Client: The target is DsrE, a bacterial sulfur reduction protein. Its sequence is: MSNTFCVTITHCKTDGDKATLGFVVANAAQGSEKQTMVFLSSDGVYCAVPEEMVKINEGGPFAPLKDLVEKFIKAGGKIYVCTPCMKKRGITEADLIEGATPAGGAALVEWLSNGSPSVAY

My starting nanobody is: QVQLVETGGGSVQAGDSLTLSCAASERISSFLILGWYRQVPGKEREPVAALEVHGDFKNYADSVEGRFTISRDNAKNTMYLRMSSLKPEDTAVYYCAALRLLPSGGYYLYWGQGTQVTVSS

Co-folded model of the target and the binder:
Amino acid sequence: MSNTFCVTITHCKTDGDKATLGFVVANAAQGSEKQTMVFLSSDGVYCAVPEEMVKINEGGPFAPLKDLVEKFIKAGGKIYVCTPCMKKRGITEADLIEGATPAGGAALVEWLSNGSPSVAY
Amino acid sequence: QVQLVETGGGSVQAGDSLTLSCAASERISSFLILGWYRQVPGKEREPVAALEVHGDFKNYADSVEGRFTISRDNAKNTMYLRMSSLKPEDTAVYYCAALRLLPSGGYYLYWGQGTQVTVSS
Repeated sequence: MSNTFCVTITHCKTDGDKATLGFVVANAAQGSEKQTMVFLSSDGVYCAVPEEMVKINEGGPFAPLKDLVEKFIKAGGKIYVCTPCMKKRGITEADLIEGATPAGGAALVEWLSNGSPSVAY
Repeated sequence: QVQLVETGGGSVQAGDSLTLSCAASERISSFLILGWYRQVPGKEREPVAALEVHGDFKNYADSVEGRFTISRDNAKNTMYLRMSSLKPEDTAVYYCAALRLLPSGGYYLYWGQGTQVTVSS
């Protein structure tokens, strides 16, 4: 079995708690030496937009979302952002944090088809 | 069922140091986040410090940054709060907390019973 992990996140502005917890879990997986991918879709695409991610600070015990996203990227975590979800919201690739990649559902399906466990937020 | 027990509280003078301990009834490496909170009578319980277990990432309230340090010892099943340069404003009941991820993707936050810290001028 692959040593991979996936976290899907569908909230940011709509539920900062879920956005935050999703990245806490992603960092825990990456810190446990699993190759981890976060797939951002629906409202979750805003987690990769610096202007929006900085607004999410749920407070203790959680670090601010910006810190969690940056740490995840620095640790080699992968972030894919749903392209149709971006288009619907007027988000372009230039609006994304460096390290986040626009992607379609095929990338998610491929990742999971290799046997990766996943959790959804 | 998870029990967290704080020790090390007491009365000290301003400028002193004090280390709080929190023993857990389960392996502390099984939690996602470890934390310390404090409460002054008549006010809301506020976060003081947190540690993301995987990757050992720490964050602190602004009022204690540079003076307090959260740490853990997995072998002793114990987390710590080392408090230095204590001020009368640090007087409070201190609580340890631990966050466990649920299979559903949610979480439980477990609390200790609290230990009093009193700092006299």

Where does it sit, numbering each chain sequentially?

Consultant: On a helical face and an adjoining loop. Binder L32, I33, L99, L101 and Y107 cover a hydrophobic patch of target L21, V24, V25, P61 and F62, while CDR2 reaches target A28 and K71. All structures and binding effects here are computed, not measured.

Client: In the first trial, does F57→L enhance affinity over the start?

Consultant: No, predicted affinity is greatly diminished. Binder F57, in CDR2, rests against target K71, and with leucine no reliable pose emerges. In this setting, the ring's broad surface may be needed against the lysine's hydrocarbon stem.

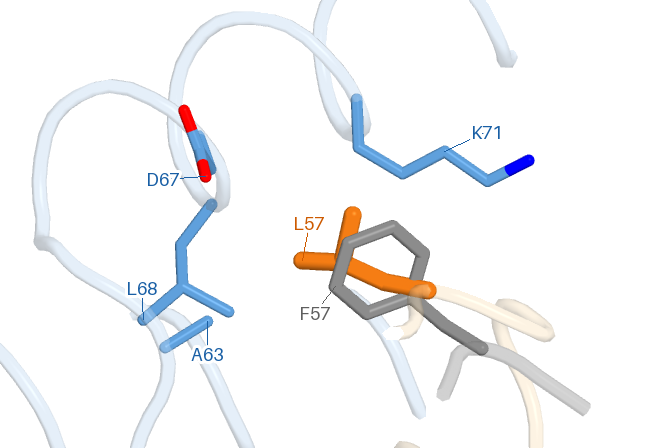
F57→L near target A63, D67, L68 and K71, with the old side chain gray, the new one orange and target residues blue. The close-ups each come from a single predicted structure, whose polar contacts are dashed; the discussion ignores those that don't recur across predictions.

Client: Give me a call on A50→M/L99→W: keep, cut, or indifferent?

Consultant: Cut; predicted binding worsens sharply. Binder A50 touches target P61, and binder L99 touches target F62. The variant has no dependable placement. Larger side chains may crowd that loop, but neither change can be blamed alone.

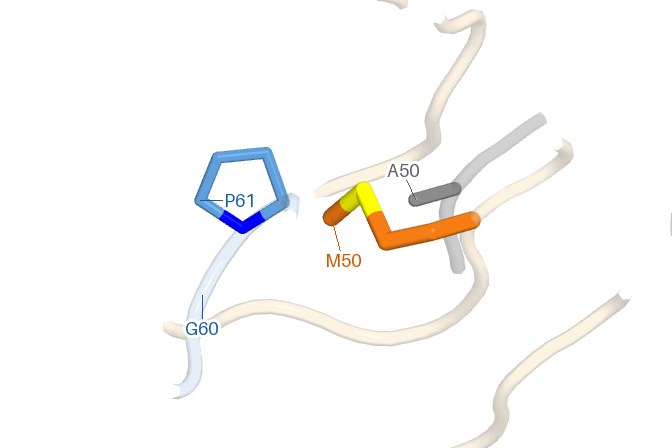
A50→M beside target G60 and P61.

Client: Should I expect L32→F to leave binding intact, or alter it?

Consultant: Expect it to become much worse. Binder L32, in CDR1, sits against target V24, and phenylalanine leaves the docking uncertain. Both are hydrophobic, so shape or size probably matters here.

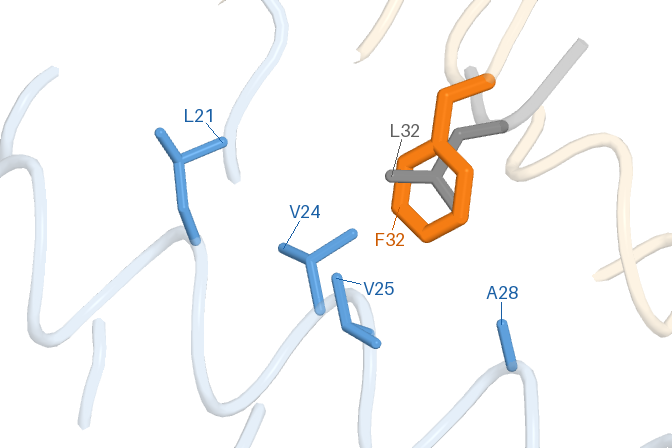
L32→F with target L21, V24, V25 and A28.

Client: Does L32→I/G106→E reduce affinity?

Consultant: Yes, predicted affinity drops steeply, with no convincing complex. Beforehand, binder L32 meets target V24 and binder G106 grazes target L21. Altered branching or a charge beside the hydrophobic patch could be responsible.

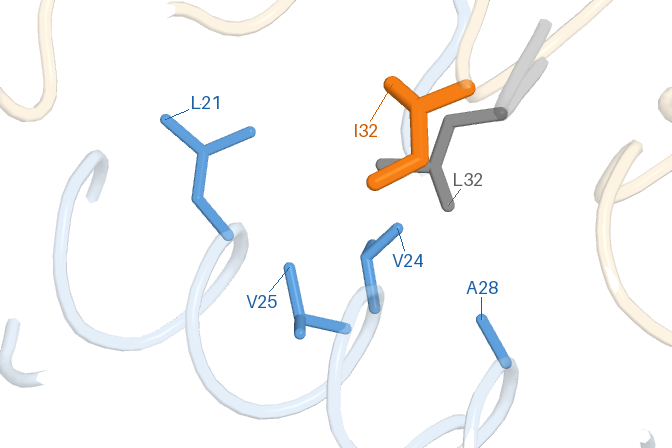
L32→I with target L21, V24, V25 and A28.

Client: Does L99→Y/G105→I show enhanced affinity over the running best?

Consultant: No, modelled affinity is far lower. In the starting design, binder L99 contacts target F62, and binder G105 hydrogen-bonds through its backbone to target Y121. The variant cannot be placed reliably. Added bulk may interfere, though this trial cannot say where.

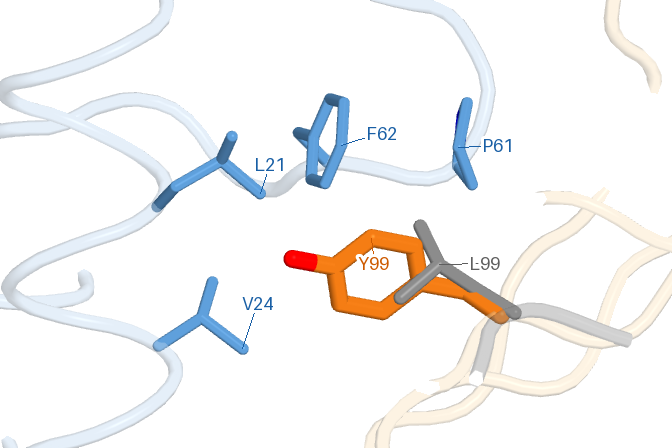
L99→Y among target L21, V24, P61 and F62.

Client: Keep, cut, or indifferent on G55→S/S104→D?

Consultant: Keep; predicted binding improves, making this the running best. Binder G55 has no stable contact, whereas serine reaches target N27. Nearby, binder F57 gains target D67 and L68, and binder N59 gains target A63. Position 104 has no lasting contact either way. Serine may steady CDR2, being less flexible than glycine, but the changes arrive together.

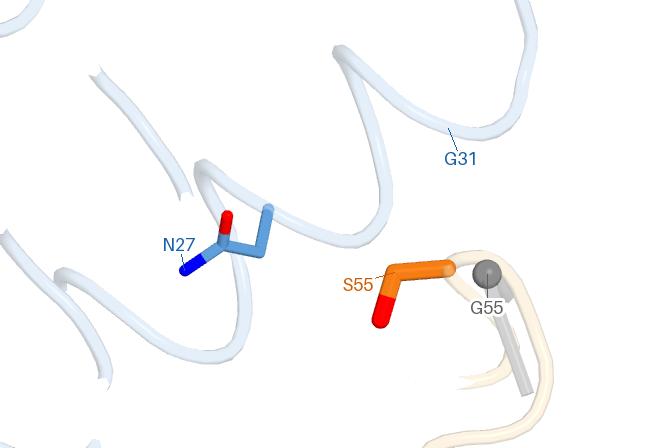
G55→S near target N27 and G31.

Client: Should I expect S55→G to leave binding intact?

Consultant: No, expect a large turn for the worse. Glycine gives up target N27 and only brushes G31. Binder F57 loses target D67 and L68, and binder A50 loses target P61. New contacts from binder H54 to target S32 and binder L99 to target P61 do not compensate. Since D104 remains, this isolates the value of S55, which stays.

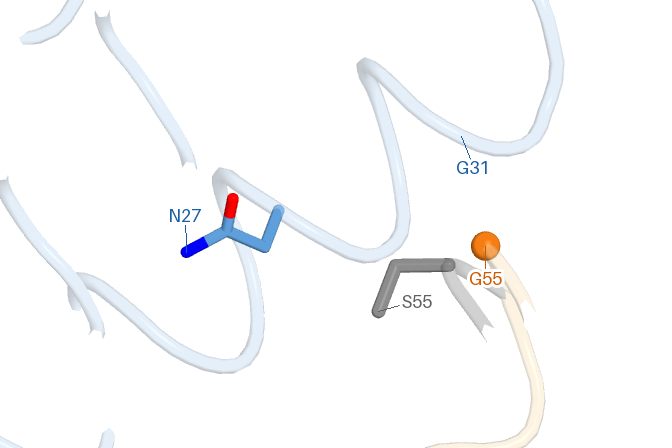
S55→G near target N27 and G31.

Client: Does F57→L reduce affinity when made in this running best?

Consultant: No, predicted affinity increases, and L57 is carried forward. Leucine lets go of target A63 but retains D67, L68 and K71, while binder S55 gains a backbone hydrogen bond to target K71. The smaller side chain may let the loop settle differently. The same change fares badly without S55/D104, so context matters.

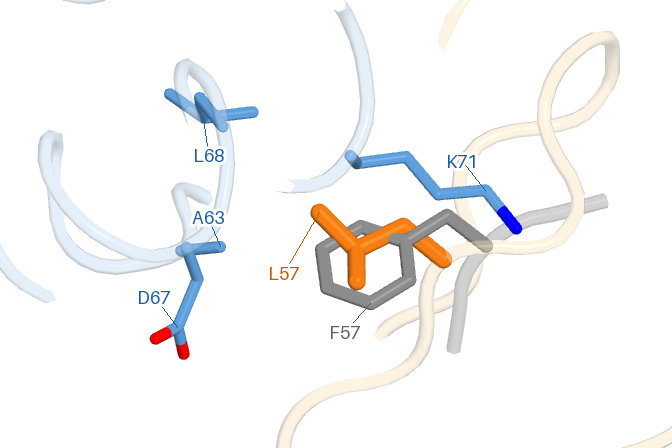
F57→L with target A63, D67, L68 and K71.

Client: Does Y107→G enhance affinity?

Consultant: No, computed affinity is severely diminished, and no trustworthy pose remains. Binder Y107, in CDR3, spans target L21 and F62. Glycine removes the ring, probably uncovering those hydrophobic side chains and loosening the loop.

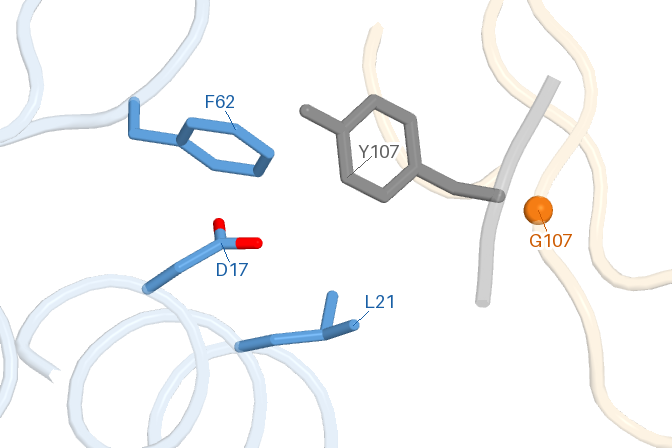
Y107→G laid onto the earlier design's pose, with target D17, L21 and F62.

Client: What is your call on L99→Q?

Consultant: Cut; predicted binding worsens greatly. Leucine presses against target F62, whereas glutamine only skims P61 and F62. Binder E52 and N59 gain hydrogen bonds to the target loop's backbone, but binder L57 loses target K71 and binder N59 loses its packing with target A63. Extra polar bonds apparently cannot replace a hydrophobic fit.

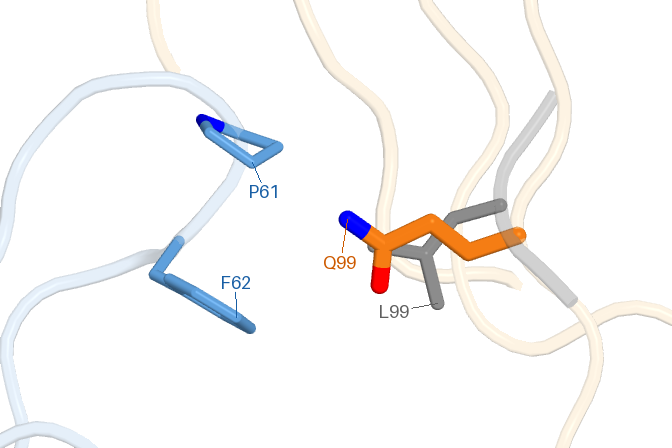
L99→Q beside target P61 and F62.

Client: Would L109→M leave binding intact, or shift it?

Consultant: It is predicted to shift it for the better, so M109 joins the running best. Neither side chain contacts the target consistently, although binder E52 now touches target V24. The contacts do not clearly explain the gain.

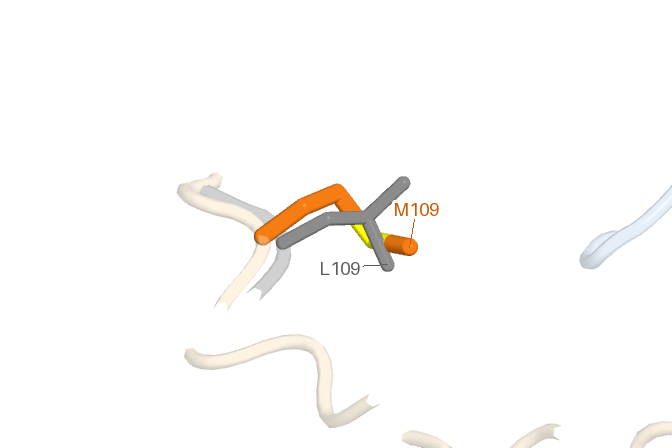
L109→M, with no target residue close enough to draw.

Client: Does G105→S/Y107→E reduce affinity?

Consultant: Yes, modelled affinity falls heavily, and the placement becomes uncertain. In the running best, binder G105 bonds to target Y121 and binder Y107 covers target L21 and F62. Trading that ring for a charge is the likelier cause, given Y107→G, but serine may contribute.

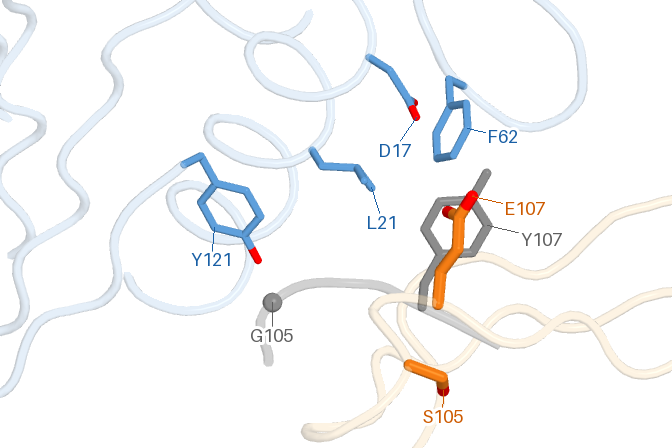
G105→S/Y107→E with target D17, L21, F62 and Y121.

Client: Does L32→Q/S55→G show enhanced affinity?

Consultant: No, predicted affinity is much diminished, without a credible pose. A polar group replaces the leucine against target V24, and the serine that meets target N27 and bonds to K71 disappears. Either could hurt, and S55→G already does so alone.

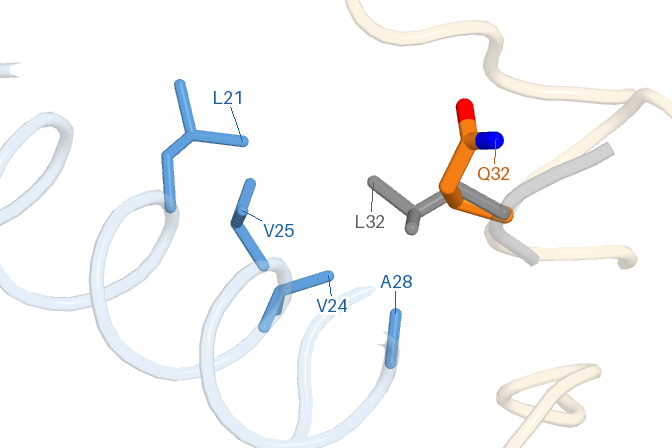
L32→Q with target L21, V24, V25 and A28.

Client: Give me a call on G105→L.

Consultant: Indifferent; predicted binding is about flat, so G105 stays. Leucine preserves the backbone bond to target Y121 and adds packing against target V119 and Y121. Binder M109 gains target P61, while binder E52 loses target V24. More contact brings no clear benefit here. This tolerance also suggests that tyrosine is the bigger problem in L99→Y/G105→I.

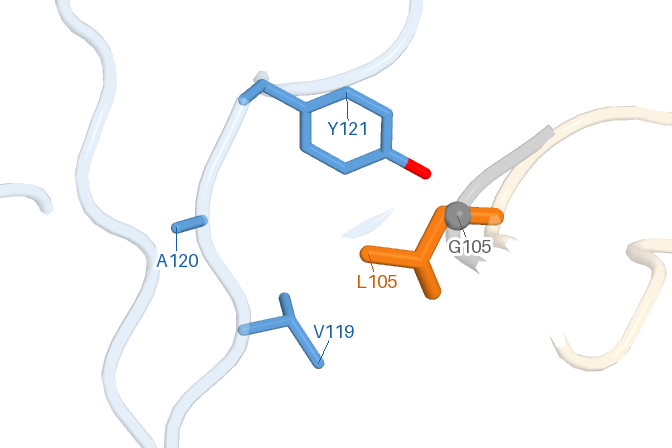
G105→L beside target V119, A120 and Y121.

Client: Should I expect S29→L to affect binding?

Consultant: Expect it to stay essentially intact. Neither residue at this CDR1 position holds a target contact, so leucine presumably has nothing to bury against. The running best retains S29.

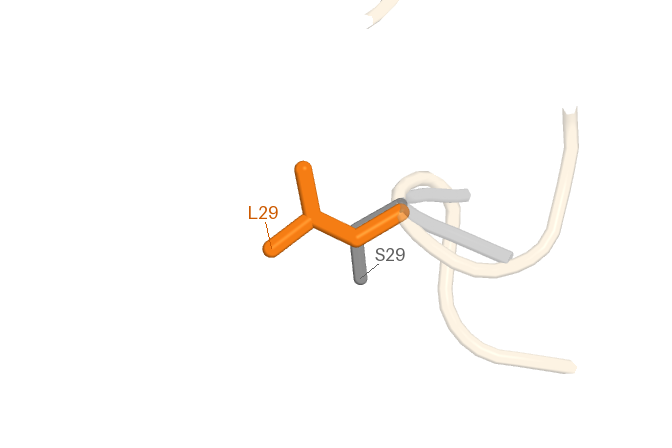
S29→L, with no target residue near enough to show.

Client: Does L32→D/G106→F reduce affinity?

Consultant: Yes, predicted affinity decreases sharply, and no reliable complex forms in the model. Aspartate brings charge where leucine meets target V24, and phenylalanine adds bulk where glycine grazes target L21. Their effects cannot be separated.

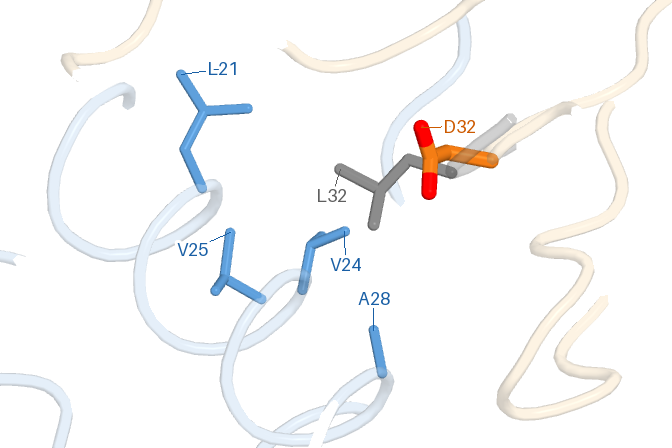
L32→D with target L21, V24, V25 and A28.

Client: Which design is best overall?

Consultant: The one carrying G55→S/F57→L/S104→D/L109→M. It is predicted to bind far better than the start, with a confidently modelled interface. Its sequence is: QVQLVETGGGSVQAGDSLTLSCAASERISSFLILGWYRQVPGKEREPVAALEVHSDLKNYADSVEGRFTISRDNAKNTMYLRMSSLKPEDTAVYYCAALRLLPDGGYYMYWGQGTQVTVSS

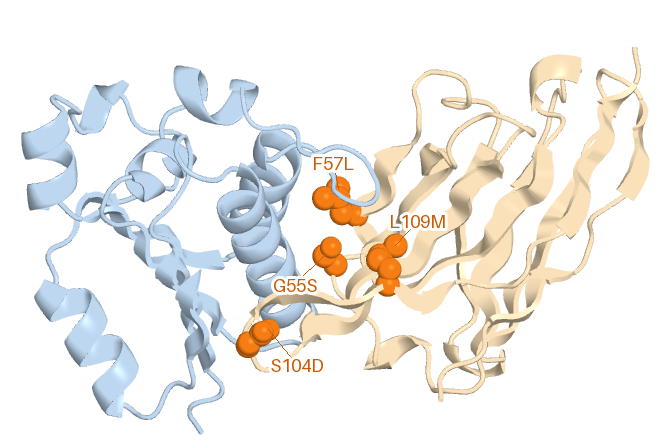
The whole final complex, with the target pale blue, the binder pale orange and side chains that differ from the start as orange spheres.

Client: So what does this target want from a binder?

Consultant: The predictions favor closely fitted hydrophobic cover for target L21, V24, V25 and F62. That means leucine at binder 32 and 99 and the tyrosine ring at 107, supported by I33 and L101, which no trial varies. In CDR2, they favor serine at 55, meeting target N27 and K71, and, once S55/D104 is present, leucine at 57 against target D67, L68 and K71. Binder M109 seems to help indirectly, while position 105 bonds to target Y121 through its backbone as either glycine or leucine.

They argue against an aromatic ring at binder 32, glutamine at 99, and glycine at 55 or 107. Other replacements at 32, rings at 99, methionine at 50, glutamate at 107 and bulk or charge at 106 also look risky, though that evidence comes only from paired changes.